Client: The target is a DUF2383 domain-containing protein from Pseudomonadaceae, a family whose name simply marks a domain of unknown function. The binder is a minibinder of 72 residues.
Target sequence: MSQKTEQLNELIAIIRDGQRFYEHAHDEIKDERLQALFRDMAQAKHQVIQALAVKVAANHEAPASSGTLMGKLRQAYADARATLSSDEEATYIAQLEDAEDRILEAFEDAMESAQPDVRALLAVEMPKVRACHQRMRELKKA
Starting binder: MRRRRRFSASQRLALEKAFPAARKFRETFVELIREEAASGSYSESEIEEALEFYEEVYEENLEFLFRLAERQ

Folding the sequences together gives this model.
Amino acid sequence: MSQKTEQLNELIAIIRDGQRFYEHAHDEIKDERLQALFRDMAQAKHQVIQALAVKVAANHEAPASSGTLMGKLRQAYADARATLSSDEEATYIAQLEDAEDRILEAFEDAMESAQPDVRALLAVEMPKVRACHQRMRELKKA
Amino acid sequence: MRRRRRFSASQRLALEKAFPAARKFRETFVELIREEAASGSYSESEIEEALEFYEEVYEENLEFLFRLAERQ
């Protein structure tokens, strides 16, 4: 597997953790406005994944189809903590904001080390990544 | 990464006795990690990271419950 594909697939896996986490949180909470937000956030993650996956496929390699072990564990922790909390929604929001921090950091790290064509692709997607991060950061503060 | 240990082994046992949900949390999380490790799908470093994460969140959960028990 090329270095370019390894880098992109690492990002895809981390972003897929986020997509699945939003989908899970969407199914766990009852507030319809938050459900709509989490659905939109999951869709935004899907769109970023698809853009990266196209680049991997153009290199005749397989895009990552799964998330990470840590993503599964963080989701399980959020569920357990929500059970103990008096505010289930705030618990999921805090854990999803943490996931957005990890995604943004991974994207920024990849931008620093990427070859020019990958860096250009990441630069096109970065505004969406930053917007998702900022939205959840603001929501956590509210 | 530095983990802060607040509770001794005997304190953890006492907290789990006072809060059965803390024991269930530990048992559920440990079983999840064992199942994923047995799958053979993850590197040794991924498993080590998962164990470190478990240690951190278990301590955070105990601290939360301890503070809950200290409330007025």
What does the binding site look like?

Consultant: It is mostly helical, running from T68 to S86 on the target. L69, M70, L73, A76, Y77, A80 and L84 give it a greasy character, while K72, R74 and R81 add positive charge. The starting binder lays two helices on it. F25, F29, L32 and E36 reach the target from helix 1, Y42 from the loop, and E49, A50, F53, V57, E60 and F64 from helix 2. Every structure and every outcome discussed here is a computed prediction; nothing has been measured.

Client: The first mutant carries N61F and Q72N. What do the old residues do?

Consultant: N61, on helix 2, only grazes the target's R81 and L84, and Q72, at the chain's end, has no steady contact. The mutant is a better predicted binder than the starting design, so both substitutions carry forward. F61 now lies against the target's Y77, A80, R81 and L84, although the binder's F53 loses Y77. A large aromatic probably suits this greasy patch better than a small polar side chain. N72 still touches nothing steadily.

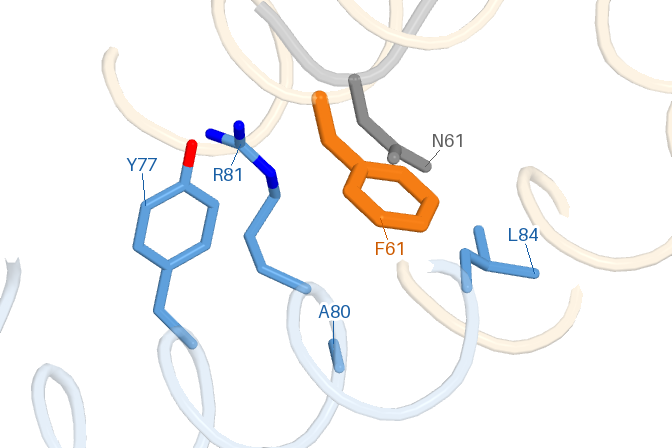
Close-up of N61F, with the old side chain gray, the new one orange and the target's Y77, A80, R81 and L84 blue. Only one of the repeated predictions is pictured each time, with dashes for its possible hydrogen bonds; the discussion ignores those that don't recur across predictions.

Client: Next, Y42D, A50T and V57F go in together. What is at stake?

Consultant: Y42 rests on the target's L69 and hydrogen-bonds to K72, A50 also sits on L69, and V57 sits against Y77. This mutant underperforms the running best in silico, and none of it is kept. The binder shifts on the target. D42 makes no steady contact, T50 only skims M70 and L73, and F57 gains A80 while keeping Y77. One plausible cause is that the short, charged D42 cannot replace the tyrosine's contact with L69, but the substitutions aren't separated.

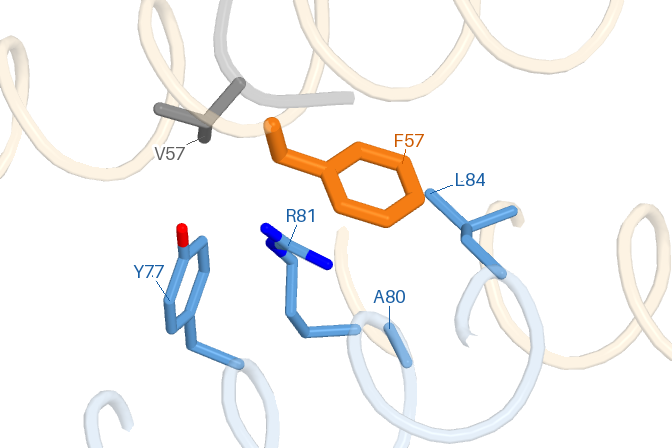
Close-up of V57F beside the target's Y77, A80, R81 and L84, with the old binder laid onto the new pose.

Client: And I33F with E46I? One is greasy for greasy, the other greasy for charged.

Consultant: I33, on helix 1, packs against the target's L73, and E46, at the start of helix 2, just grazes L69. The result is a far poorer predicted binder, and the running best stands. The prediction no longer places the binder reliably, so no new contacts can be read. The bulk of F33 may be hard to fit, though E46I could equally be responsible.

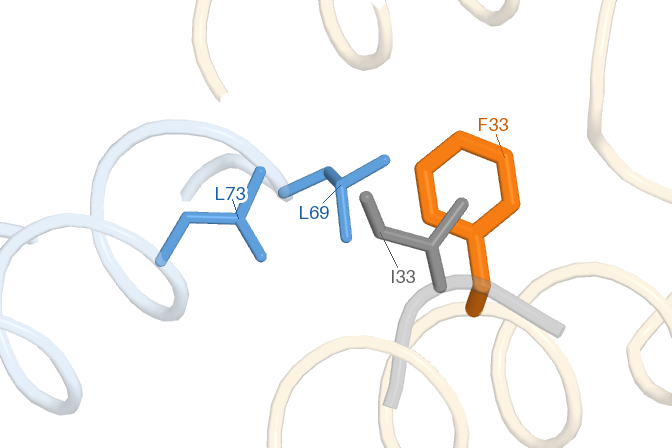
Close-up of I33F beside the target's L69 and L73.

Client: The next mutant has F25L, L32V, E36M and E49R. Which contacts do those positions hold?

Consultant: F25 covers the target's Y77 and A80, L32 packs on L73, E36 touches L69 and forms a salt bridge with K72, and E49 lies on M70. Together the replacements give a poorer predicted binder, so they are dropped. The pose moves: L25 meets A76 and Y77, V32 meets L69, and M36 finds nothing steady. R49 keeps M70 but sits close to the target's R74, a like charge. Losing one favorable charge pair and gaining a repulsive one probably hurts, though the two smaller greasy residues may contribute.

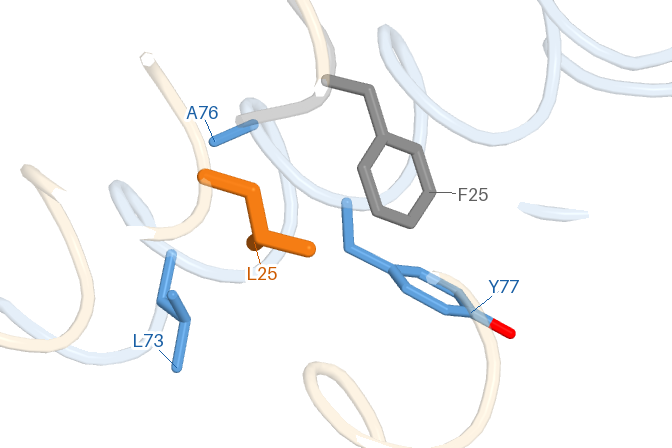
Close-up of F25L beside the target's L73, A76 and Y77, with the old binder laid onto the new pose.

Client: What about E49I plus E60Y, both on helix 2?

Consultant: E49 packs on the target's M70, and E60 hydrogen-bonds to Y77. In silico, the pair underperforms the running best, which remains unchanged. I49 now only brushes M70, Y60 only brushes Y77, and F61 loses its hold on Y77, while L65 picks up L84. The lost hydrogen bond is a likely part of the cost, but the two substitutions are not tested apart.

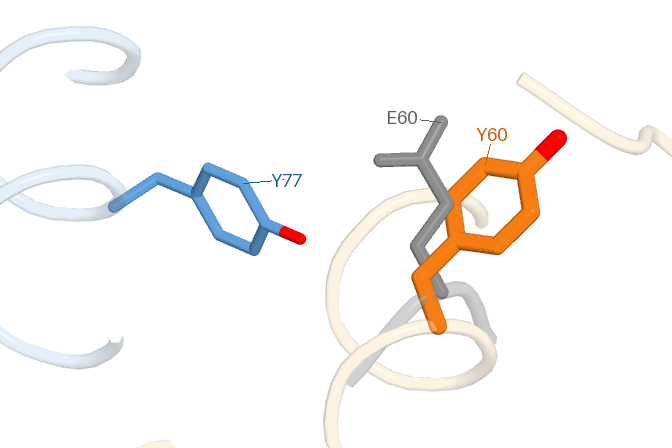
Close-up of E60Y beside the target's Y77.

Client: Here is a mutant that reshuffles greasy positions: F29T, L32F, I33M and F61M.

Consultant: F29 spans the target's L73, A76 and Y77, L32 and I33 both lean on L73, and F61 covers Y77, A80, R81 and L84. The prediction is roughly level with the running best, so nothing is adopted. T29 barely reaches L73, but F32 spreads over L69, K72 and L73. M33 keeps L73, and M61 keeps Y77 and L84. The greasy surface gained at F32 may offset what T29 gives up.

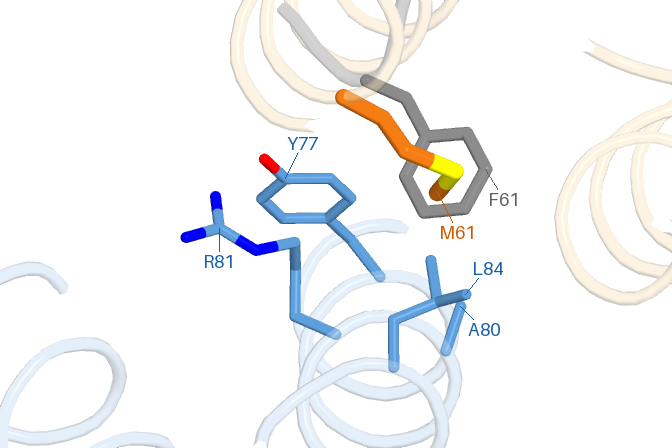
Close-up of F61M beside the target's Y77, A80, R81 and L84.

Client: Then E36T and F61N. The second restores the asparagine of the starting design, doesn't it?

Consultant: It does, at a position where F61 now packs on the target's Y77, A80, R81 and L84. E36 rests on L69 and pairs with K72. This mutant falls far below the running best as a predicted binder and is set aside. No dependable pose emerges, so the new contacts are unknown. Threonine carries no charge to pair with K72, and asparagine is a poor greasy surface; either loss, or both, could explain the drop.

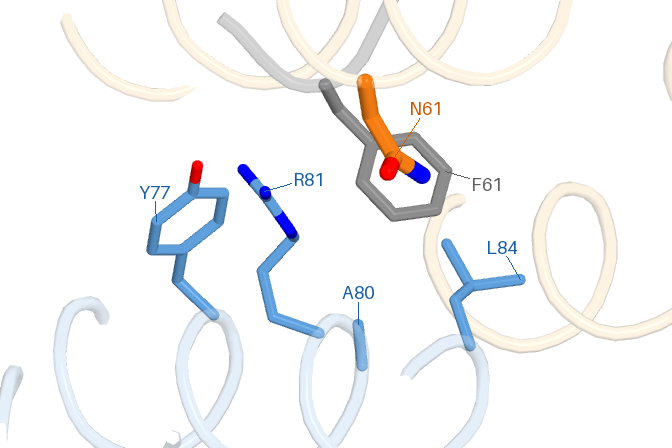
Close-up of F61N beside the target's Y77, A80, R81 and L84.

Client: How about Y42M, E60P and F64Y?

Consultant: Y42 has its contact with the target's L69 and its hydrogen bond to K72, E60 its hydrogen bond to Y77, and F64 its packing on R81 and L84. The trio makes a poorer predicted binder, and the running best is retained. M42 only grazes L69, while P60 and Y64 hold nothing steadily. Methionine and proline side chains cannot make the old hydrogen bonds, which probably matters, but the blame can't be divided.

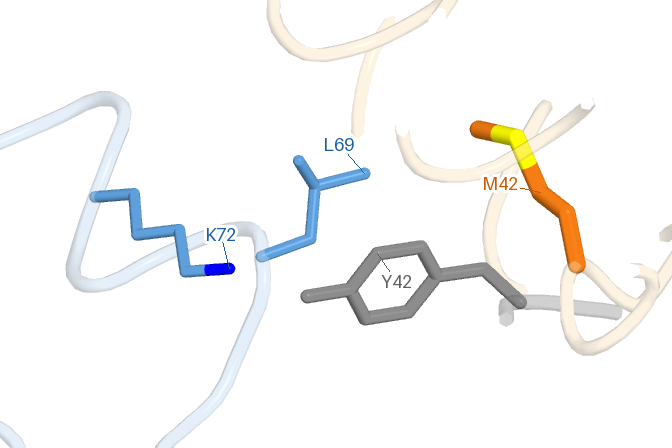
Close-up of Y42M beside the target's L69 and K72.

Client: Now K24Q, E31R, F64H and L68I. Only one of these seems to sit on the target.

Consultant: Right: F64 packs on the target's R81 and L84, while K24, E31 and L68 have no steady contact. The mutant outperforms the running best in silico, so all four substitutions are carried forward. H64 keeps both R81 and L84, and the other three still touch nothing steadily. Elsewhere L65 gains L84 and A21 loses it. These contacts do not explain the improvement, and no single substitution can claim it.

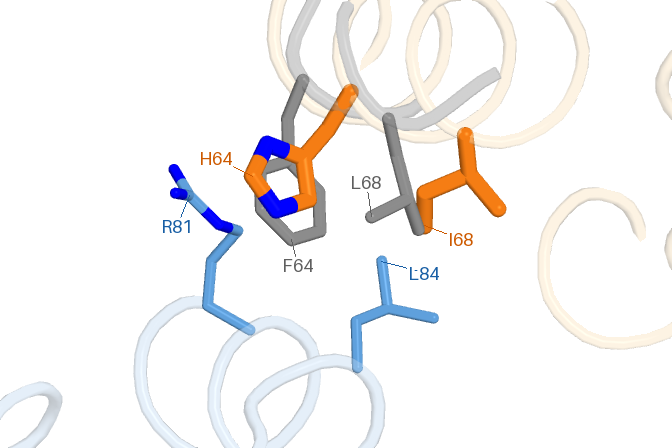
Close-up of F64H and L68I beside the target's R81 and L84.

Client: Helix 1 changes next, with P20A, V30N and L32I.

Consultant: Of the old residues, only L32 has a steady contact, with the target's L73. The new version is a better predicted binder, and all three substitutions join the running best. I32 covers K72 as well as L73, and A20 just touches T83. Around them, A21 packs on T83, Q24 hydrogen-bonds to T83, and F25 trades A80 for A76, while F29 gives up A76 and Y77. Replacing proline, which fits poorly inside helices, may help helix 1 settle, but the gain belongs to the set.

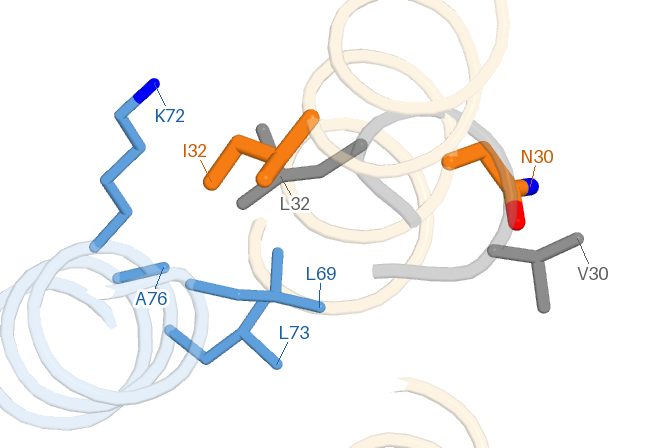
Close-up of L32I and V30N beside the target's L69, K72, L73 and A76.

Client: Does Q24Y, F25M and I32D build on that?

Consultant: At stake are Q24's hydrogen bond to the target's T83, F25's packing on A76 and Y77, and I32's on K72 and L73. The mutant is a far poorer predicted binder, leaving the running best as it was. The binder has no trustworthy placement, so the new side chains can't be assigned contacts. A charged aspartate where isoleucine met L73 is a likely problem, though the other two changes may add to it.

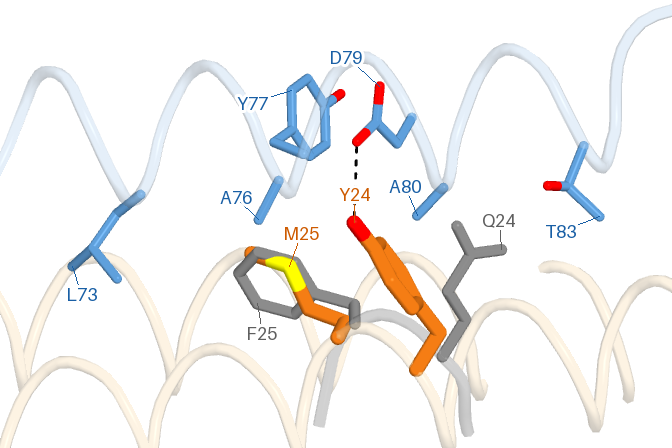
Close-up of F25M and Q24Y beside the target's L73, A76, Y77, D79, A80 and T83.

Client: A21K and I32V: a long charged residue for a small one, and a slight trim.

Consultant: A21 nestles against the target's A80 and T83, and I32 against K72 and L73. In silico this mutant underperforms by a wide margin and is not kept. K21 packs on T83 and L84, V32 retains only L73, Q24 loses its hydrogen bond to T83, and F61 loses R81. The long lysine may crowd a spot that suits a small residue, but I32V is not ruled out.

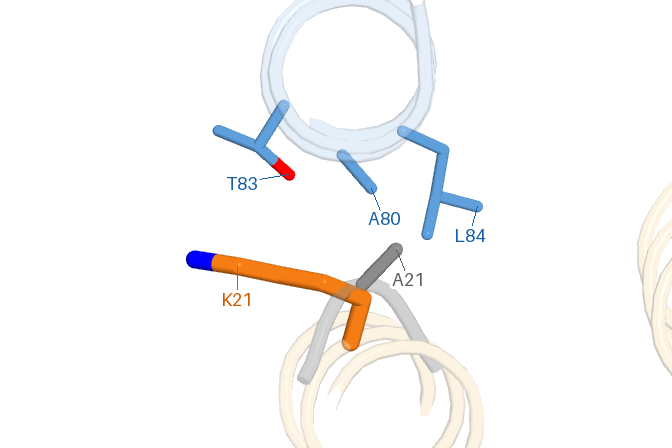
Close-up of A21K beside the target's A80, T83 and L84.

Client: The same position goes the other way in A21G, alongside T28A.

Consultant: There A21 still packs on the target's A80 and T83, and T28 packs on A76. Both shrink, and the mutant is a better predicted binder, so both substitutions are carried forward. G21 lightly touches A80, T83 and L84, and A28 lightly touches A76. The listed contacts actually weaken, so they don't explain the gain; perhaps smaller side chains let the helix sit more comfortably.

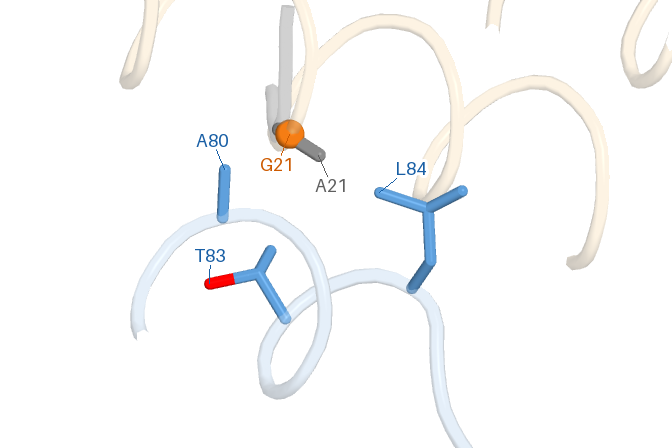
Close-up of A21G beside the target's A80, T83 and L84.

Client: What about A28E, F53Y, V57A and E60R?

Consultant: A28 barely meets the target's A76. F53 spans M70, L73, R74 and Y77, V57 packs on Y77, and E60 both contacts Y77, with a hydrogen bond, and forms a salt bridge with R81. The combination is a poorer predicted binder, so the running best holds. E28, Y53 and A57 keep much the same contacts, but R60 only skims Y77 and R81. Placing positive charge near the target's arginine, where a salt bridge had been, is the likeliest fault.

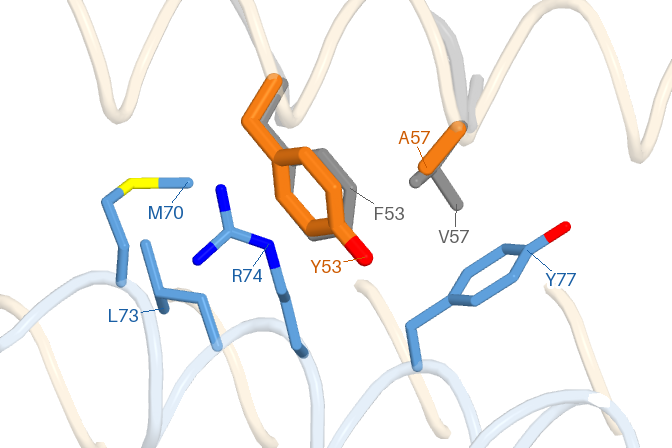
Close-up of F53Y and V57A beside the target's M70, L73, R74 and Y77.

Client: And K17R with S45E?

Consultant: K17 packs on the target's L84, and its side chain hydrogen-bonds to the backbone of S85. S45 has no steady contact. The two versions are predicted to bind about equally well, and the running best is unchanged. R17 keeps L84 but loses the hydrogen bond, and E45 touches nothing steadily. Arginine preserves the positive charge, which may be why so little changes.

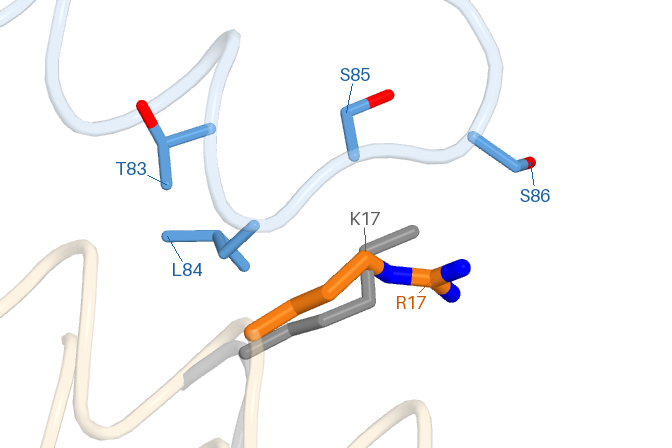
Close-up of K17R beside the target's T83, L84, S85 and S86.

Client: Then A20S, E49F and F61D.

Consultant: A20 skims the target's T83, E49 packs on M70, and F61 packs on A80, R81 and L84. This is a far poorer predicted binder, and the running best stays. Again the binder has no dependable pose. Aspartate could in principle attract R81, but it forfeits the greasy surface facing A80 and L84, a probable reason for the fall. E49F may share the blame.

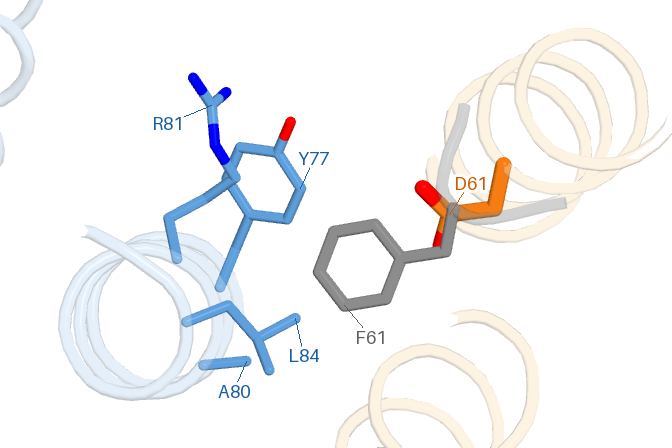
Close-up of F61D beside the target's Y77, A80, R81 and L84.

Client: So which design stands as the overall best?

Consultant: The mutant with A21G and T28A, which also holds every substitution carried forward before it. It is a far better predicted binder than the starting design.
Final binder: MRRRRRFSASQRLALEKAFAGARQFREAFNRIIREEAASGSYSESEIEEALEFYEEVYEEFLEHLFRIAERN

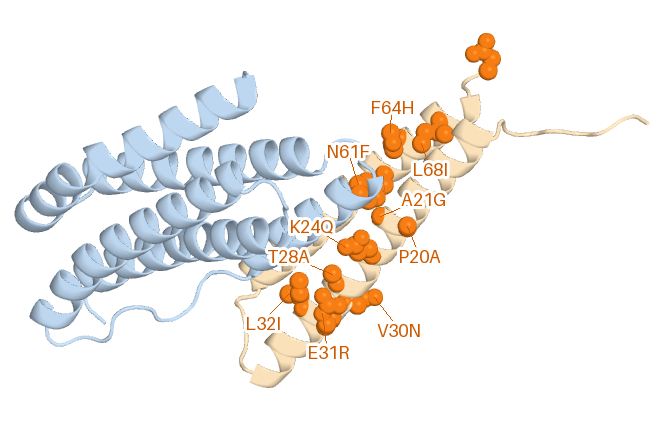
The whole final complex, with the target pale blue, the binder pale orange and the side chains that differ from the start as orange spheres.

Client: What does this target want from a binder?

Consultant: The predictions favor a greasy core edged with well-placed charge. On the binder, F25 and F53 cover the target's central stretch around L73 and Y77, and no replacement tried at either helps. Position 61 wants a large greasy side chain: phenylalanine arrives with a gain, methionine appears in a mutant that holds level, and asparagine and aspartate appear in large losses. Position 32 favors isoleucine, and aspartate there looks risky. F29 seems more negotiable, since F29T sits in a mutant that breaks even.

For charge, keep E36 opposite the target's K72 and E60 near Y77 and R81; every mutant that replaces either is predicted to be worse. The same holds for Y42, beside L69, and E49, on M70. Avoid adding positive charge near R74 or R81.

Where helix 1 runs close to A80 and T83, position 21 favors something small, and lysine looks like a poor choice. At position 64 histidine is acceptable, while tyrosine appears only in a losing set. Most of these substitutions were tested in groups, so treat each lesson as a lead to test singly, not a settled rule.